A nanobody against a Flavobacterium lipocalin family protein

The starting design was a 119-residue nanobody set against strands and loops of a lipocalin family protein from Flavobacterium sp. All structures here were computed, and each effect on binding reflects a prediction model's assessment of the interface, not a measurement. Numbering runs sequentially along each chain, without an antibody scheme.

Target: MKNIILLFFSFVLISSCSSTSEEVAVDQSEVGTWRLIEVLTDPGDGSGTFQPVVSSKTVTFETNGTVRCLGNLCNLSITSSPQTTGTYSRNTRSITTSNCNQLQLTYEITADELIINYPFIETCKSKYVRIQ

Starting nanobody: QVQLVESGGGLVQAGGSLRLSCAASGSIGLVLWTGWYRQAPGKQRELVATITGGGSTNYADSVKGRFTISRDNAKNTVYLQMNSLKPEDTAVYYCRHVDLDDYGVNRYWGQGTQVTVSS

Predicted complex (target, then binder):
Amino acid sequence: MKNIILLFFSFVLISSCSSTSEEVAVDQSEVGTWRLIEVLTDPGDGSGTFQPVVSSKTVTFETNGTVRCLGNLCNLSITSSPQTTGTYSRNTRSITTSNCNQLQLTYEITADELIINYPFIETCKSKYVRIQ
Amino acid sequence: QVQLVESGGGLVQAGGSLRLSCAASGSIGLVLWTGWYRQAPGKQRELVATITGGGSTNYADSVKGRFTISRDNAKNTVYLQMNSLKPEDTAVYYCRHVDLDDYGVNRYWGQGTQVTVSS
Repeated sequence: MKNIILLFFSFVLISSCSSTSEEVAVDQSEVGTWRLIEVLTDPGDGSGTFQPVVSSKTVTFETNGTVRCLGNLCNLSITSSPQTTGTYSRNTRSITTSNCNQLQLTYEITADELIINYPFIETCKSKYVRIQ
Repeated sequence: QVQLVESGGGLVQAGGSLRLSCAASGSIGLVLWTGWYRQAPGKQRELVATITGGGSTNYADSVKGRFTISRDNAKNTVYLQMNSLKPEDTAVYYCRHVDLDDYGVNRYWGQGTQVTVSS
């Protein structure tokens, strides 16, 4: 019984590495599912503000480097179809879309918000909230 | 599709006033912003004033305090009240309309209305 308890206590310290997984140096802040809540367009003078939308559009960042979108990942449309995909890079905080001339987007994570930046002449951004 | 009809341009003496209108019709999505641009002969088109769907406004420094942008949601019409007009305000004024629908962001230009300010 004493030896088993010591082994389990050591295993609990390894399981405390599961808490360390929550503190893992690999930042997985983008991983999960996000729902569209706001869009921004800016006429080029910095006056644009986020405007709320009602949408079921989602983006899901997978650990394997895939982004899956219920909706069109390539633009600010608010419908949740078609299904589209891309890949992402944590190092550059970028998304490469699969079917839009490989349009490259950037993203930011702040608290529970995800912002996707679109590389258009007039600034376009979409804001998502985490749902998973 | 959205159609834009601009009106209210014309000839005015320096110090005078004009009111431009931009009436939007057709299948209008969620309005993100509407704005006025102007283009003087030989110059690039420049942003003059904007109003967001939420009602926030912004102005170019050259027109602050003289121009006021406003919107009538019931008429889908955006106005530019131009006071204390100067010869430097002479330009073709263009309405810019930006909205959002199920297919994305849609951007439209009006055909322009001439404003001429004489000294």

CDR1 lay across target V39, T41, P43 and Q51 through L32 and W33. Framework L47 and CDR2 met the target loop carrying P43, D45 and S47. CDR3 rested on target V39, T41 and the stretch from N75 to T79, while its R96 and R107 formed salt bridges with target E122. Each variant was built on the best design so far, called the reference, and compared with it.

1. N58S shortened a CDR2 residue that hydrogen-bonded to target D45 and lay against target S47. Predicted affinity was essentially unchanged, and the reference stayed. Serine only grazed those residues, suggesting that the hydrogen bond contributed little.

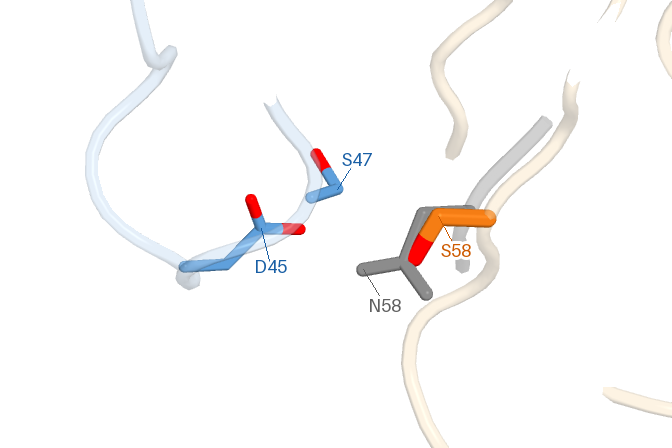
N58S beside target D45 and S47, with the old side chain gray, the new one orange and target residues blue. Throughout, dashed lines are the polar contacts of just the one model drawn; the discussion ignores those that don't recur across predictions.

2. L30F in CDR1 came with D101E and Y103R in CDR3. L30 had brushed target P52 and V53, D101 had brushed target S77 and I78, and the Y103 backbone hydrogen-bonded to target N75. Computed binding went up, making this the reference. F30 packed on target V53, while E101 and R103 kept their predecessors' contacts. Binder T52 and N58 gained interactions with target Q51 and S47, respectively, as L32 and W33 lost packing on target T41 and G54 lost its bond to Q51. Covering V53 may have helped, but no replacement could be credited alone.

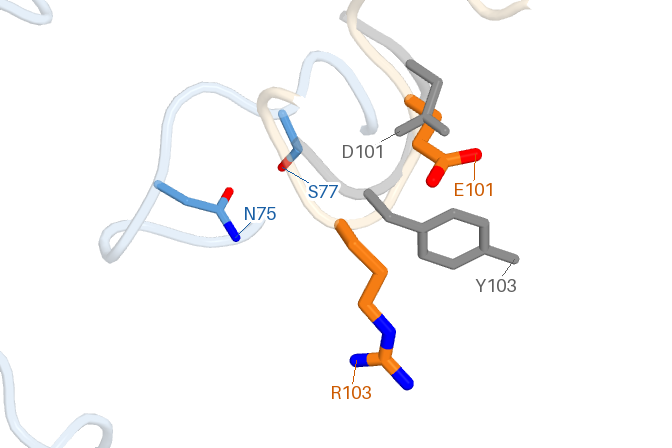
Y103R and D101E with target N75 and S77.

3. R107Y put an aromatic ring where a CDR3 arginine had paired with target E122. The predicted effect was strongly negative, and the variant was dropped. Tyrosine lay against the glutamate without a salt bridge, so either the missing charge or the rigid bulk could have been responsible.

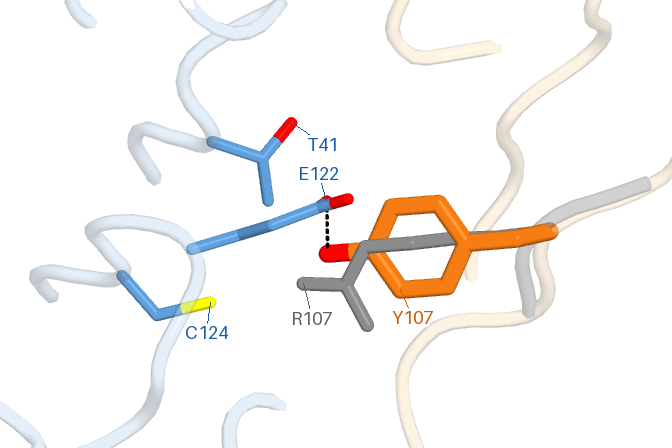
R107Y near target T41, E122 and C124.

4. R107N replaced the same partner of target E122 with a small, neutral amide. Computed binding held about level, and R107 was retained. Asparagine made no lasting contact with the target. The salt bridge therefore seemed dispensable, and tyrosine's penalty more likely came from its ring.

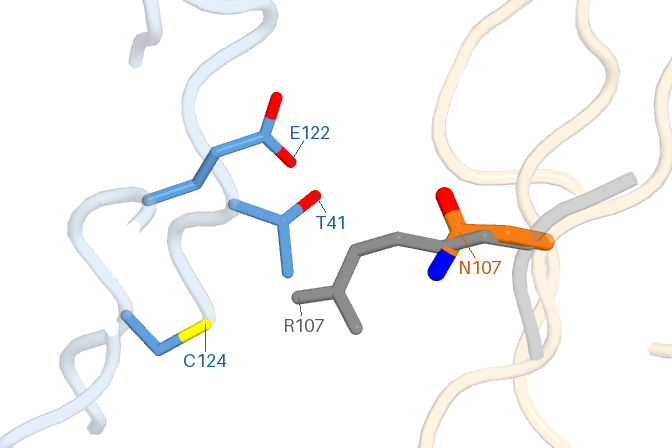
R107N near target T41, E122 and C124.

5. E101D restored the original CDR3 aspartate where glutamate had skimmed target S77 and I78. Predicted affinity rose, and this became the reference. Aspartate touched them just as lightly, so contacts did not explain the gain; the shorter side chain may have suited the loop's shape. The improvement in variant 2 probably came from L30F, Y103R or both.

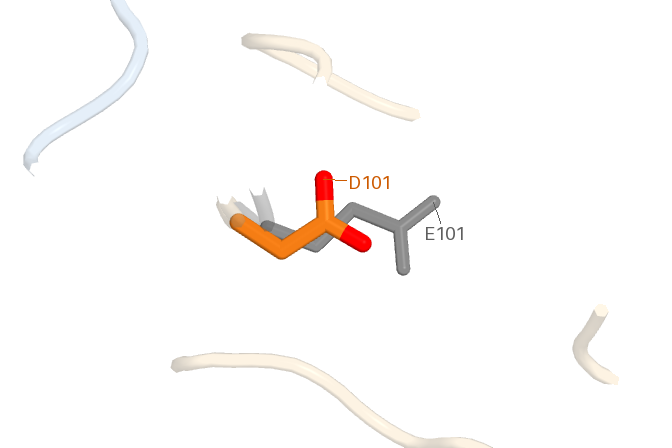
E101D, with no target residue near enough to be drawn.

6. L100I moved the branch point of a CDR3 leucine nestled against target V39, L76 and I78. The predicted effect was neutral, so leucine stayed. Isoleucine met the same residues, and binder D101 gained a main-chain hydrogen bond with target I78 as R103 lost its bond to target N75. This hydrophobic patch apparently accepted either isomer.

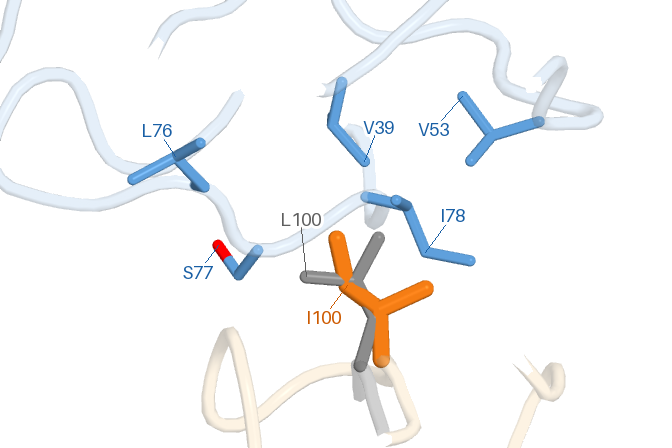
L100I among target V39, V53, L76, S77 and I78.

7. L100Y presented a phenol ring to the leucine's partners, target V39, L76 and I78. Computed binding went down sharply, leaving the reference in place. Tyrosine lay on target V53 and I78, giving up V39 and L76. Binder F30 lost its packing on V53, and R103 its bond to target N75. The ring was probably too large for the leucine's seat and displaced F30.

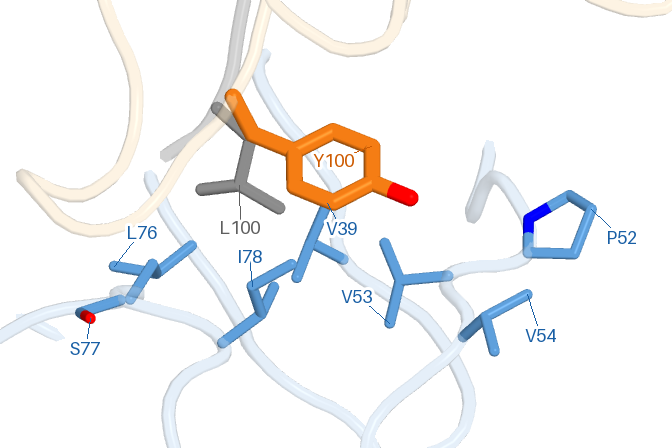
L100Y with nearby target residues, including V39, V53, L76 and I78.

8. R96L, L100M and D102S altered CDR3 residues that had, respectively, paired with target E122, covered the target's V39 patch and rested on target T79. The combination was predicted to diminish binding and was set aside. L96 still lay against E122, M100 found no stable contact, and S102 only skimmed target I78 and T79. The nanobody shifted, bringing its W33 onto target E122 and its Y37 and R45 onto target I121, while losing contacts with target T41, Q51 and V53. Weakened CDR3 anchoring was a plausible cause, though the replacements could not be separated.

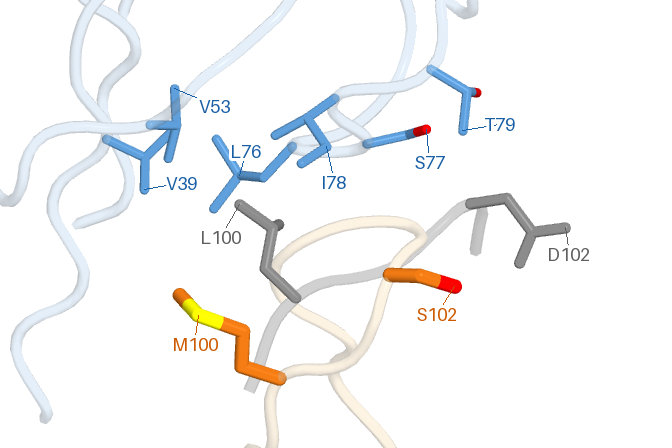
L100M and D102S near target V39, V53 and L76 through T79.

9. L32Y in CDR1 accompanied R103Q and G104R in CDR3. L32 had lightly touched target V39, T41 and Q51, the R103 backbone bonded to target N75, and G104 grazed target N75 through S77. Predicted affinity fell steeply, and none was kept. The model could not place the nanobody reliably. Added bulk at 32 or 104 might have crowded the interface, but the cause remained unresolved.

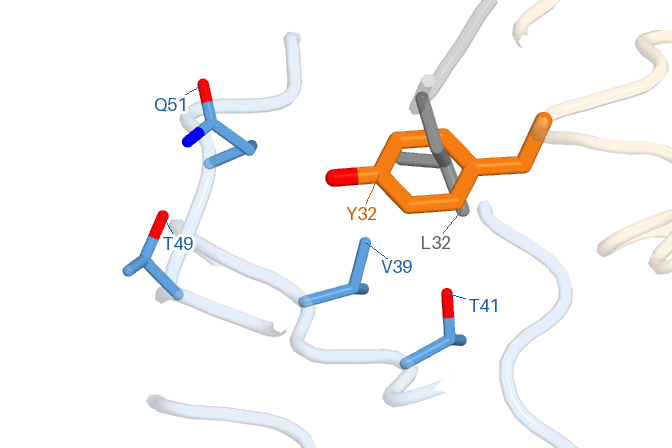
L32Y near target V39, T41, T49 and Q51.

10. D101V exchanged the acid at the edge of target S77 and I78 for a branched hydrocarbon. The predicted effect was heavily negative, with no dependable binding orientation, and aspartate stayed. Such light contacts could not account for the loss. Together with variant 5, it suggested that a short, polar acid helped to shape CDR3.

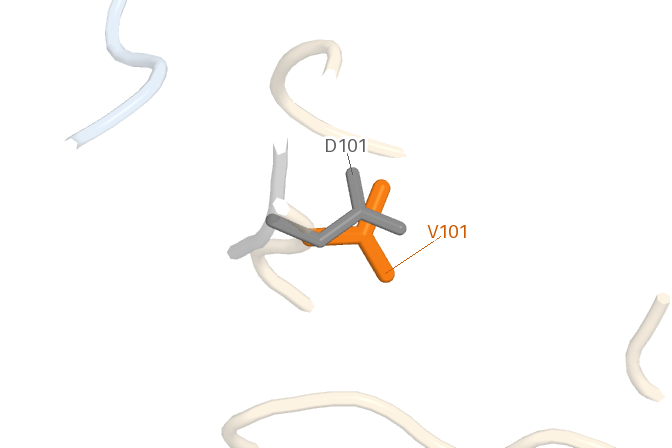
D101V, with no target residue within drawing range.

11. L100H substituted an imidazole for the leucine on target V39, L76 and I78. It was predicted to diminish binding greatly and was discarded. No convincing complex emerged. A flat, polar ring was presumably a poor match for this aliphatic surface.

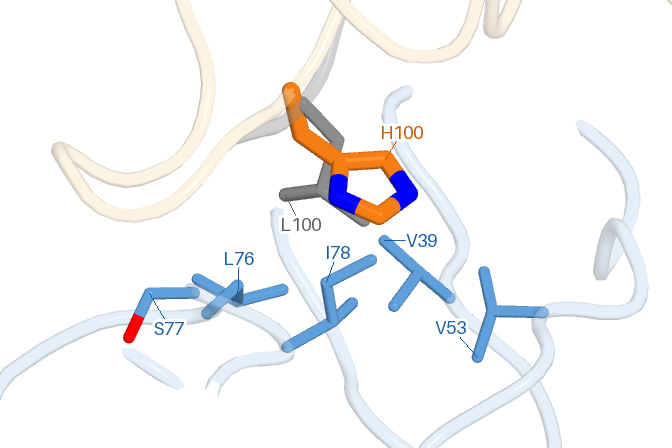
L100H laid onto the reference pose, with target V39, V53, L76, S77 and I78.

12. L100V, D101L and G104M changed the leucine on the target's V39 patch, the aspartate beside target S77 and I78, and the glycine skirting target N75 through S77. Computed binding went far down, and the reference stood. The nanobody's position became uncertain. Losing D101 might have sufficed, given variant 10, so this said little about valine at 100 or methionine at 104.

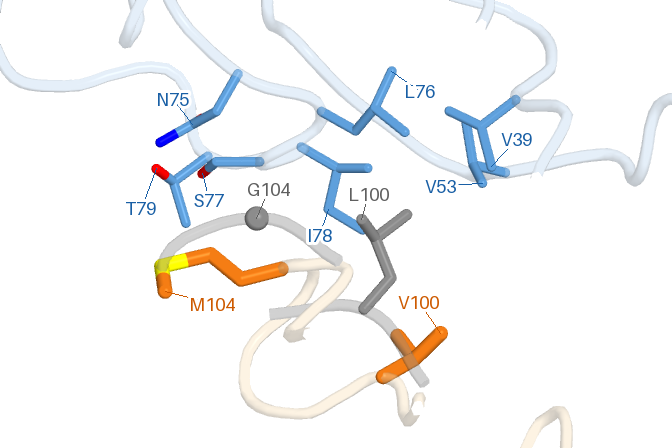
L100V and G104M near target V39, V53 and N75 through T79.

13. F30I traded the CDR1 ring on target V53 for a smaller, branched side chain. The replacement was predicted to boost binding and was carried forward. Isoleucine kept the V53 contact, binder L100 now reached V53 too, and D101 formed a main-chain hydrogen bond with target I78. Removing the ring probably gave CDR3 room to settle.

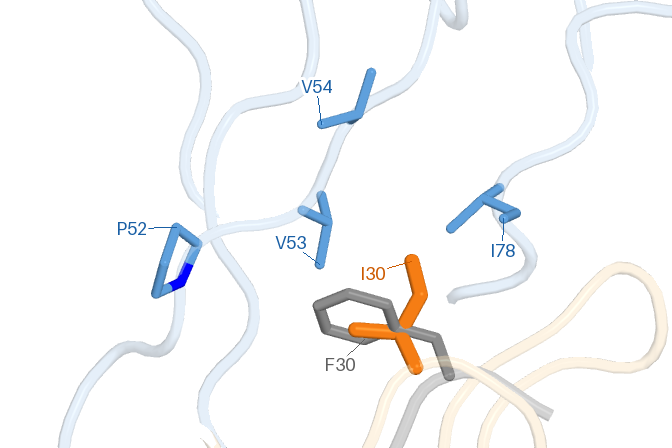
F30I beside target P52, V53, V54 and I78.

14. L32I, G53A and D102L spanned all the CDRs. L32 had grazed target V39, T41 and Q51, binder G53 had grazed Q51, and D102 lay on target T79. Predicted affinity fell markedly, and the variant was abandoned. With no trustworthy arrangement to inspect, the loss could not be assigned, although glycine and aspartate both often support turns.

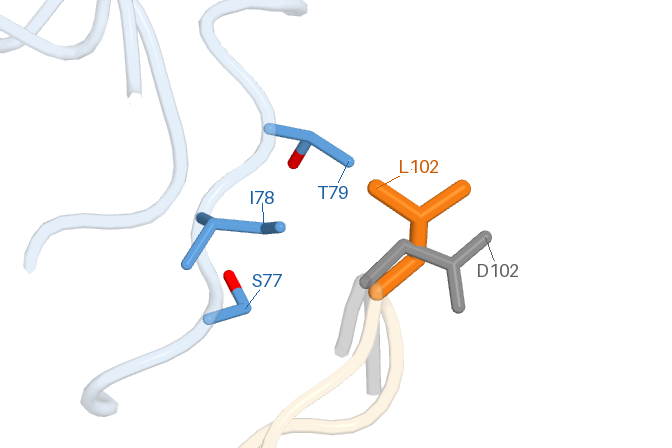
D102L laid onto the reference pose, with target S77, I78 and T79.

15. W33R replaced the CDR1 tryptophan that packed on target P43 and hydrogen-bonded to target T41, including its backbone. Computed binding went down severely, so tryptophan remained. The model found no reliable fit. Arginine can donate hydrogen bonds, but it probably could not reproduce the broad, rigid indole face against proline.

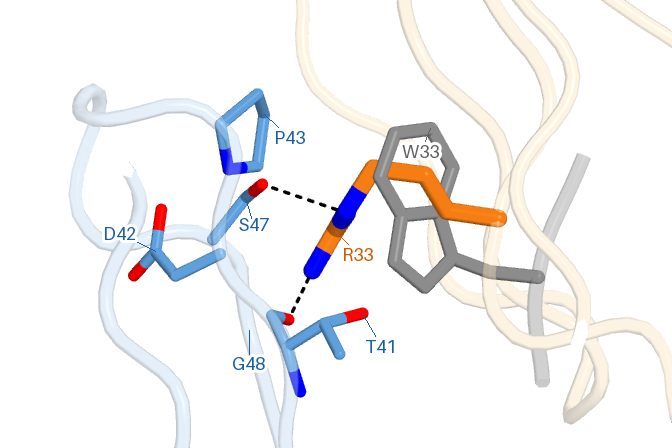
W33R near target T41, D42, P43, S47 and G48.

16. W33H, G53E and G104A changed the tryptophan on target T41 and P43, the CDR2 glycine bordering target Q51, and the CDR3 glycine bordering target L76 and S77. The predicted effect was large and negative, and the reference was kept. The complex was poorly defined. Loss of the indole was a likely contributor, given variant 15, but either glycine could also have mattered.

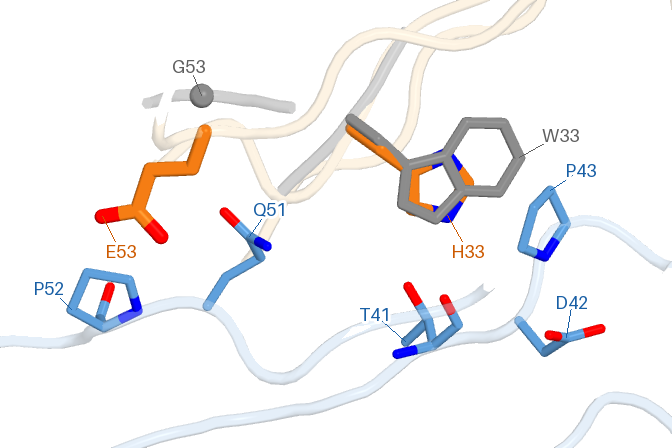
W33H and G53E laid onto the reference pose, with target T41, D42, P43, Q51 and P52.

17. I30R introduced a long, charged side chain where isoleucine packed on target V53. Predicted affinity fell substantially, and isoleucine stayed. Arginine merely brushed target Q51, and the nanobody moved. Its W33 and Y37 engaged target E122 and its N58 bonded to target D45, but T52 left Q51 and L100 left target L76 and I78. The charge likely disrupted the hydrophobic cluster around V53.

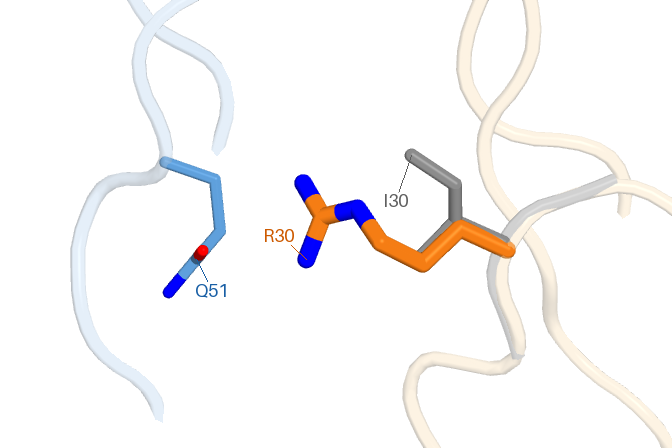
I30R near target Q51, with the previous binder laid onto the new pose.

Variant 13 was the best overall, with a confidently modelled interface and predicted affinity far above that of the start. Its net replacements were L30I and Y103R, the latter never tested alone.

Final nanobody: QVQLVESGGGLVQAGGSLRLSCAASGSIGIVLWTGWYRQAPGKQRELVATITGGGSTNYADSVKGRFTISRDNAKNTVYLQMNSLKPEDTAVYYCRHVDLDDRGVNRYWGQGTQVTVSS

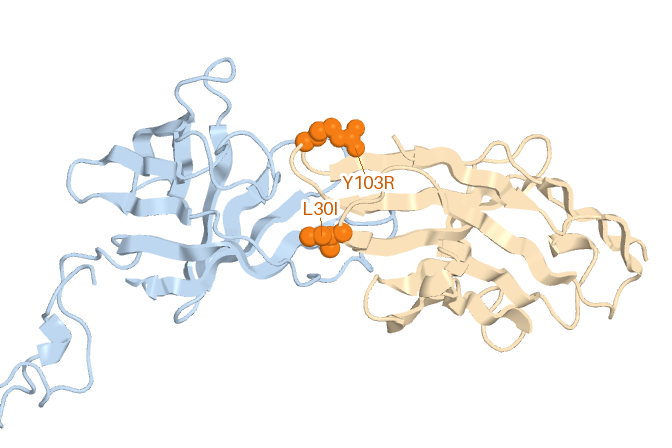
The final complex, with the target pale blue, the binder pale orange and side chains differing from the start as orange spheres.

The predictions favored medium-sized aliphatic side chains on the target's V39, V53, L76 and I78 patch: isoleucine at binder position 30, and leucine or isoleucine at 100. They favored tryptophan at 33, against target T41 and P43, and aspartate at 101, whose backbone paired with target I78. Binder Y37, L47 and T50 surrounded target P43, while T52, D102 and V105 added packing, though none of these was tested singly. Binder R96 and R107 paired with target E122, but asparagine served about as well at 107, as did serine at 58. The replacements to avoid, on these predictions, were rings at 100, tyrosine at 107, arginine at 30 or 33, and valine or, less severely, glutamate at 101.